# Binding an exposed strand on an Actinomycetota laccase

The edge of a β-strand poses an awkward chemical problem. Its backbone offers hydrogen bonds, but water already satisfies them, so a partner must also suit the side chains nearby. On this target, a laccase from Actinomycetota, those are a mixture of aliphatic, acidic and basic groups.

The target sequence is: MIELKIGSTRIIFTDRRDGVSPPPYDSANLGLSVGDNEKNVRENRERLARRAGLSNPSGWQFLDQVHGGEVVEVDRPNKEMAVRSGDAAVTATAGQVLAVLTADCAPVVIVGDSAFAVVHAGWKGLLAGVVANSVNTLRSRGVNIRQAVLGPCIHPINYEFGLDDLKLLAKTLGNEVIGTTSSGAPALDLPSAVRSAVVAARVESFTDVGICTASSADHFSFRRDGVTGRQALVAVME

The starting design is an 80-residue minibinder: QRPPFSAEILEAFARLRRFLQNARRSGSSIDVVAIRVRDKDPRGRERWLTLRFNPREREVTIRDDRGRELIARARLRRRQ

Folding the sequences together gives this model.
Amino acid sequence: MIELKIGSTRIIFTDRRDGVSPPPYDSANLGLSVGDNEKNVRENRERLARRAGLSNPSGWQFLDQVHGGEVVEVDRPNKEMAVRSGDAAVTATAGQVLAVLTADCAPVVIVGDSAFAVVHAGWKGLLAGVVANSVNTLRSRGVNIRQAVLGPCIHPINYEFGLDDLKLLAKTLGNEVIGTTSSGAPALDLPSAVRSAVVAARVESFTDVGICTASSADHFSFRRDGVTGRQALVAVME
Amino acid sequence: QRPPFSAEILEAFARLRRFLQNARRSGSSIDVVAIRVRDKDPRGRERWLTLRFNPREREVTIRDDRGRELIARARLRRRQ
Repeated sequence: MIELKIGSTRIIFTDRRDGVSPPPYDSANLGLSVGDNEKNVRENRERLARRAGLSNPSGWQFLDQVHGGEVVEVDRPNKEMAVRSGDAAVTATAGQVLAVLTADCAPVVIVGDSAFAVVHAGWKGLLAGVVANSVNTLRSRGVNIRQAVLGPCIHPINYEFGLDDLKLLAKTLGNEVIGTTSSGAPALDLPSAVRSAVVAARVESFTDVGICTASSADHFSFRRDGVTGRQALVAVME
Repeated sequence: QRPPFSAEILEAFARLRRFLQNARRSGSSIDVVAIRVRDKDPRGRERWLTLRFNPREREVTIRDDRGRELIARARLRRRQ
């Protein structure tokens, strides 16, 4: 896993290792809705929390991710720790852990001086404005945005994509989204699509960790494996 | 004499280096980067190590899961 610290915000991009789940979820699956045993997923989350020195996962905000543009604001944790529908979450509450789950879609953290957002950005979510909506939510609260970081996601070498959908994405996010697979087929450059969305939202600092989930044996990838587990972006302000 | 770094540790250094190059190009102000790797101690026992980098010191520290610092140090000796 990769851990970052930006100001008071800790950011963790997990991988598939050091859990209890059997194949095809081997071994650190963090997703409850992918067909794995719930007991194993809860144990994997608890192992992550202990190893990273995080609060108990029962208090973390997970999302029912639907590849849309909706942003959940998390500032009242005592009654609203149930899973909430959306593809991004924002908090200004110190100690509140936010999480998004991935297996090829782009996990993006947007760090401000007094709050942060975690974003699940697939191609539909990018078209739905999930990055812009997250940035706007932070700015509407008076937050000064410091930077965005892109975690492990699928890269164009492994992400063959339909031409009609590529044309739609290019129209919205620019021609930089058009990539090529290792065999020369049309591909979505998802890292470039995320960068274009971040730049369009006027976030001036953007860093890509540079990991392709489908190329990495250490990460879950739906495009590579089909039925599989999920890694997470997990973040907290201390 | 120090033992050589394992393949997993060397890969983690390469990943850290690529990440820091990308961060510098984007004007990012990341305070700390840490990467966890699997390792085997001198007796062949499985362990996790954390490679931690502070850009201001331009050094990587290596710690075990108990927070004990290993003697191995590496400086990022390239300019930037």

The binder's first strand pairs with the target's N-terminal strand at Met1, Glu3 and Lys5. Its first helix lies along the target from Phe206 to Ile211, and its second strand reaches the target loop carrying Arg17 and Asp18.

Each round makes a swap in the running best and is judged against it. All structures and outcomes come from comparing computed models, and none is measured.

## Round 1: W48K

Trp48, on the binder's second strand, rests against the target's Arg17 and Asp18. With lysine in its place, the design is far inferior by the score.

The variant cannot be placed reliably, so its contacts are unknown. A broad indole probably covers this loop in a way that a thin, flexible chain cannot.

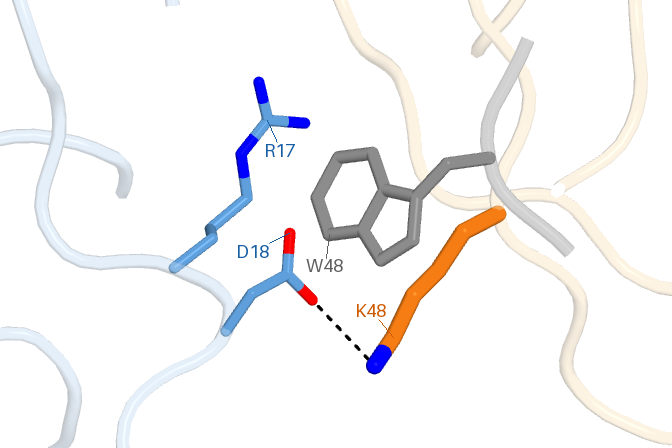
W48K is shown with target Arg17 and Asp18, with the old side chain gray, the new one orange and target residues blue. In every panel, a dashed line is a polar contact in that particular model; the discussion ignores those that don't recur across predictions.

## Round 2: F19R

Arginine replaces Phe19, which projects from the binder's first helix onto the target's Leu4, Thr207, Asp208 and Val209. The swap is predicted to destabilize the complex greatly.

No trustworthy arrangement emerges. Although an aspartate is nearby, the leucine and valine give this patch a greasy character, and stripping water from a guanidinium group there is likely to be costly.

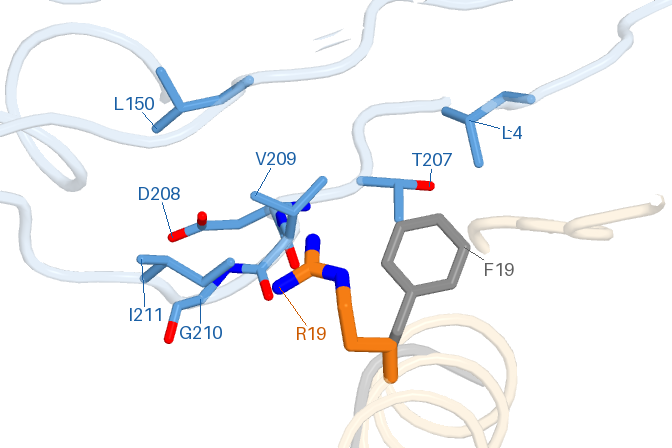
F19R is laid onto the earlier design's pose, beside target Leu4, Leu150, Thr207, Asp208, Val209, Gly210 and Ile211.

## Round 3: D31R

The binder's Asp31 pairs through its backbone with target Lys5 and also hydrogen-bonds to the backbone of target Gly7. Arginine at this first-strand position is far inferior by the score.

The binding geometry becomes uncertain. A short carboxylate can accept a hydrogen bond from a backbone amide and arginine's side chain cannot, so the swap may unfasten this end of the strand.

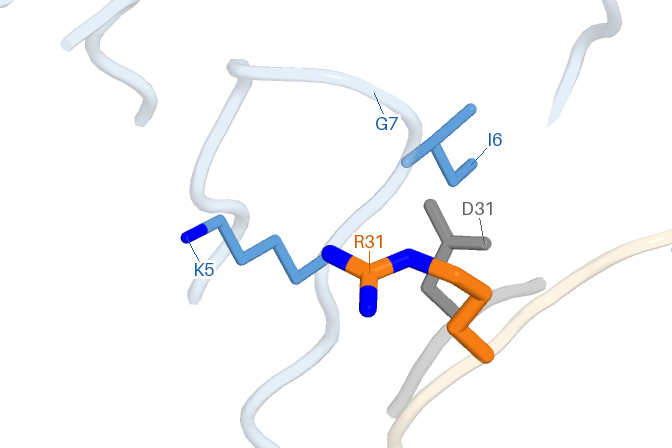
D31R appears with target Lys5, Ile6 and Gly7.

## Round 4: F19Y

Tyrosine adds a hydroxyl to binder Phe19, the ring seated among target Leu4, Thr207, Asp208 and Val209. The predicted result is a large destabilization of the complex.

The model is too doubtful to supply new contacts. Taken with the arginine result, this suggests a snug site with little tolerance for extra length or polarity.

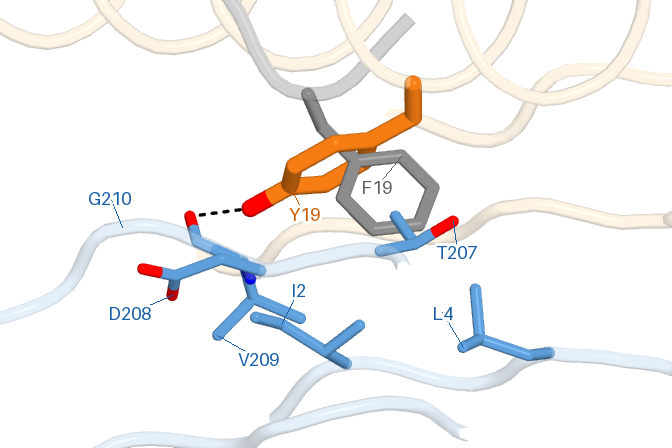
F19Y is drawn among target Ile2, Leu4, Thr207, Asp208, Val209 and Gly210.

## Round 5: V32I

Val32, on the binder's first strand, makes a backbone hydrogen bond with target Lys5 and leans against that residue. Changing it to isoleucine leaves the score about level, and valine stays.

Ile32 reproduces both interactions. Both side chains are β-branched and comfortable in a strand, and the extra carbon apparently adds little.

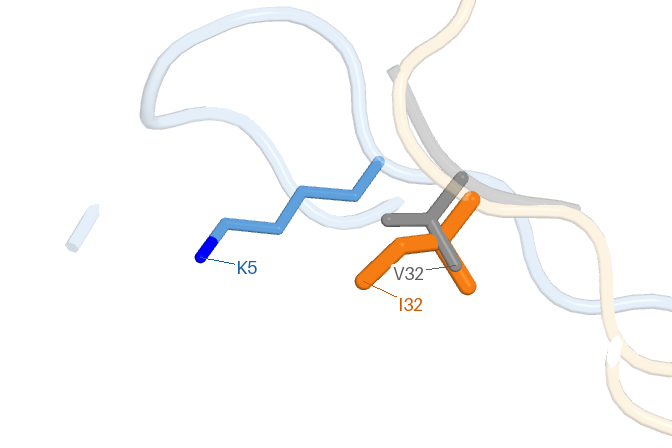
V32I is shown beside target Lys5.

## Round 6: V33I

Next along the strand, binder Val33 touches target Leu4. By the score, isoleucine here is neither superior nor inferior, and it is not kept.

Ile33 meets the same leucine and finds no new partner, so valine seems to supply enough nonpolar surface already.

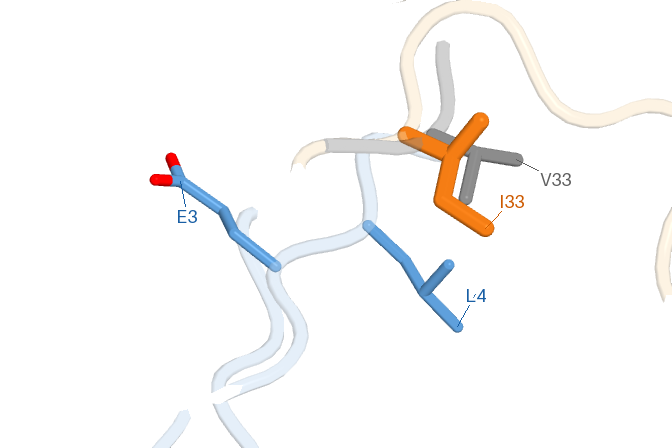
V33I appears with target Glu3 and Leu4.

## Round 7: V33Y

Binder Val33, with its contact to target Leu4, now becomes the much larger tyrosine. The predicted stability of the complex is essentially unchanged, so valine remains.

The ring reaches target Ile2 as well as Leu4, and binder Ser26 gains a backbone hydrogen bond to target Ser205. There is evidently room here, though the contacts do not explain why these additions bring no benefit.

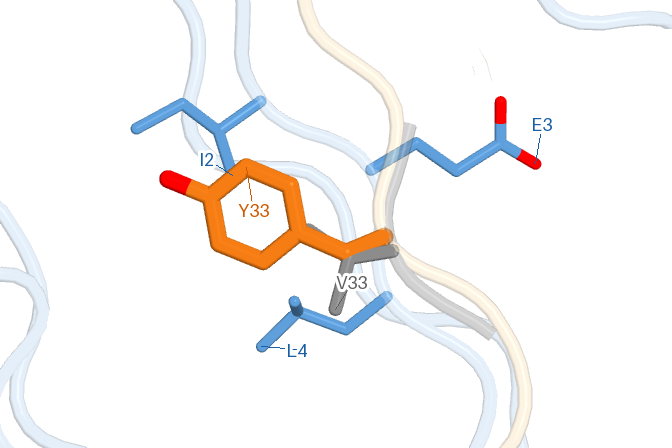
V33Y is drawn with target Ile2, Glu3 and Leu4.

## Round 8: S28G

Ser28, in the binder loop between helix and strand, hydrogen-bonds to target Gln147 and Thr207. Glycine scores about the same and is not carried forward.

The serine's bonds give way to a backbone hydrogen bond with target Ser205, while binder Arg15 gains a salt bridge to target Asp218. Either the gains offset the losses, or these polar contacts are worth little.

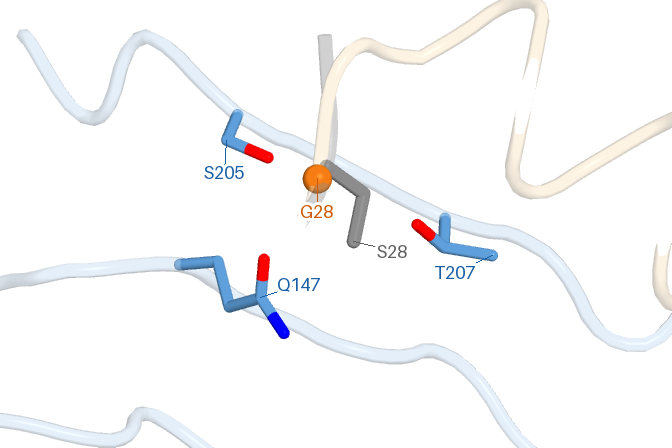
S28G is shown with target Gln147, Ser205 and Thr207.

## Round 9: I30V

In the same loop, binder Ile30 lies against target Ile6. Shortening it to valine is predicted to destabilize the complex, and the starting design remains the running best.

The variant's placement is unreliable. Isoleucine's extra reach may be needed to meet target Ile6 and steady the entry into the paired strand.

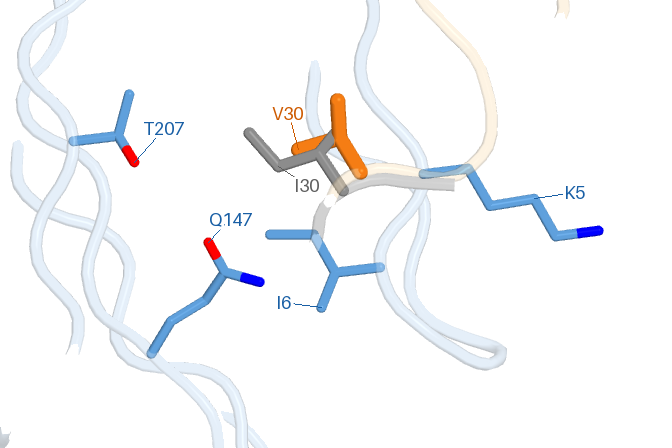
I30V appears with target Lys5, Ile6, Gln147 and Thr207.

## Round 10: V32E

Glutamate replaces binder Val32, which touches target Lys5 and pairs with its backbone. This design is far superior by the score and becomes the running best.

Glu32 keeps the backbone bond and gives up the packing. No salt bridge appears, so direct contacts do not explain the gain. Longer-range attraction is plausible, since the swap puts an acid near a target lysine on an otherwise arginine-rich binder.

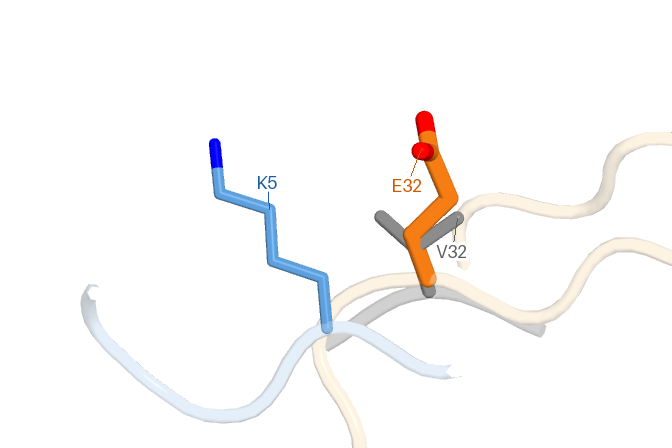
V32E is drawn beside target Lys5.

## Round 11: R36S

In the running best, binder Arg36 on the first strand makes backbone hydrogen bonds to target Met1 and Arg17 and a salt bridge to Asp18. It also lies against target Met1 and Arg51, despite sharing the latter's charge. Serine here is predicted to destabilize the complex severely.

Ser36 retains the backbone bonds and hydrogen-bonds to target Arg51, but the packing and salt bridge disappear. Those losses seem to outweigh any relief from charge repulsion.

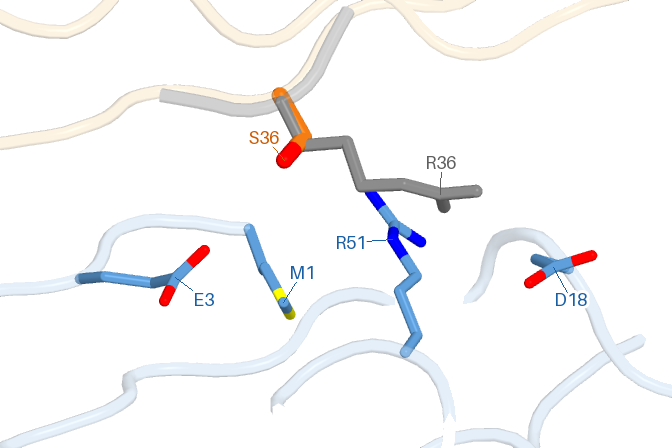
R36S is shown with target Met1, Glu3, Asp18 and Arg51.

## Round 12: R36K

Lysine preserves the charge of binder Arg36, which bridges to target Asp18 and touches Met1 and Arg51. By the score, the variant is far inferior.

Lys36 keeps the Met1 contacts, forms a salt bridge with target Glu3 and bonds to the backbone of target Arg51, but lets go of Arg17 and Asp18. Binder Trp48 also shifts from target Arg17 to Arg51, and binder Asn22 gains a bond to the backbone of target Asp208. Charge alone appears insufficient: arginine's reach and flat guanidinium probably organize the contact with the Asp18 loop.

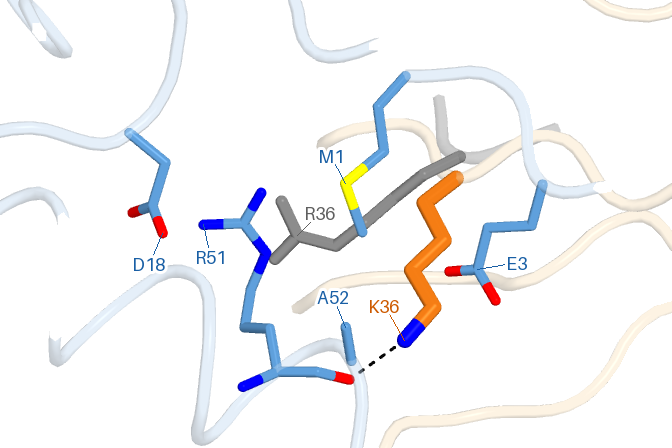
R36K appears with target Met1, Glu3, Asp18, Arg51 and Ala52.

## Round 13: E32R

This swap reverses the charge of binder Glu32, whose direct contact is its backbone pairing with target Lys5. A large destabilization of the complex is predicted, and glutamate stays.

Arg32 keeps the pairing, touches Lys5 and forms a salt bridge with target Glu3, while binder Ser26 gains a backbone bond to target Ser205. However, the new positive charge sits close to target Lys5 and Arg10. Repulsion there would fit the whole series, with the acid ahead of both the nonpolar residues and the base.

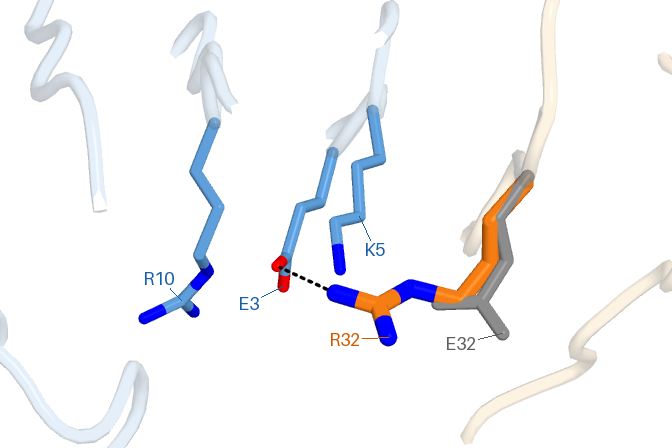
E32R is drawn with target Glu3, Lys5 and Arg10.

## Round 14: A34K

Ala34, on the binder's first strand, meets target Glu3 through backbone hydrogen bonding. Lysine here is superior by the score and joins Glu32 in the running best.

Lys34 preserves the pairing and lays its side chain against Glu3. The added surface and complementary charge may both help, although no salt bridge is modelled.

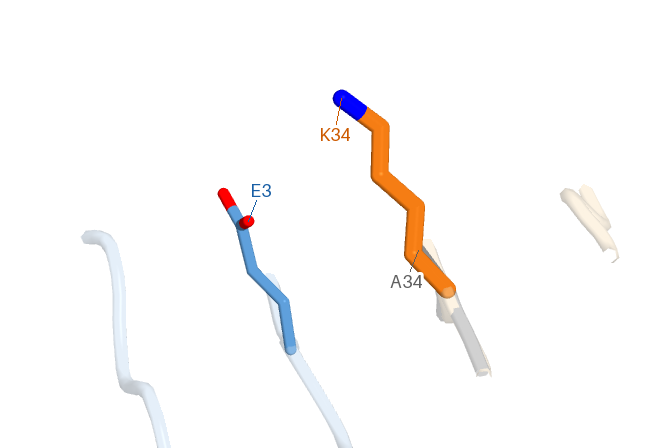
A34K is shown beside target Glu3.

## Round 15: W48K

With Glu32 and Lys34 in the binder, lysine again replaces Trp48, which still covers target Arg17 and Asp18. The result is inferior by the score, so tryptophan is retained.

This time the contacts can be read. Lys48 touches target Asp18 and forms a salt bridge with it, and binder Arg38 also bridges to that aspartate, but position 48 no longer meets Arg17. The new ion pairs apparently fail to replace the indole's broad contact.

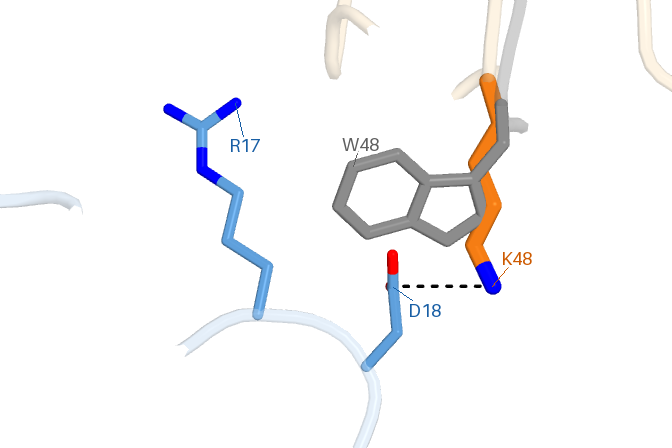
W48K appears with target Arg17 and Asp18.

## The resulting design

The overall best carries V32E+A34K. It is far superior to the start by the score, and its interface is predicted with confidence.

Its sequence is: QRPPFSAEILEAFARLRRFLQNARRSGSSIDEVKIRVRDKDPRGRERWLTLRFNPREREVTIRDDRGRELIARARLRRRQ

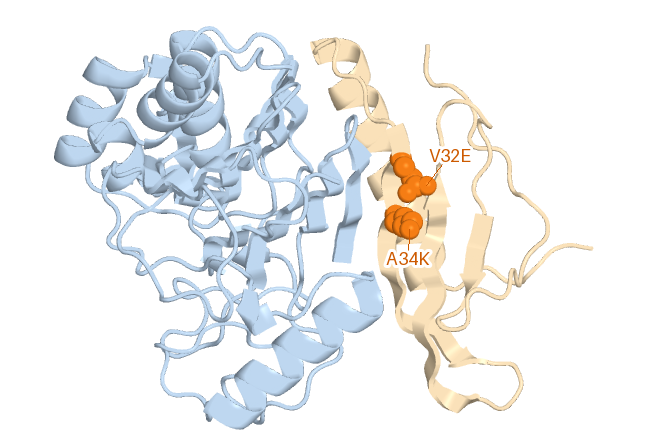
The whole final complex shows the target in pale blue and the binder in pale orange, with the V32E+A34K side chains as orange spheres.

## What this target wants

The predictions favor a binder strand that pairs with the target's N-terminal strand and matches its charges locally. That means glutamate at binder position 32 near target Lys5, lysine at 34 against target Glu3, and arginine at 36 reaching target Asp18. Aspartate is favored over arginine at 31, beside the backbone of target Gly7.

Around that strand, they favor well-fitted hydrophobic side chains: binder Phe19 against target Leu4 and Val209, Ile30 against target Ile6, and Trp48 over target Arg17 and Asp18. Binder positions 28 and 33 tolerate the swaps tried.

The models argue against polar groups at binder position 19, a shorter chain at 30, arginine at 31 or 32, serine or lysine at 36, and lysine at 48. A new salt bridge is by itself a poor guide to predicted affinity here, since several inferior variants gain one and neither retained side chain forms one.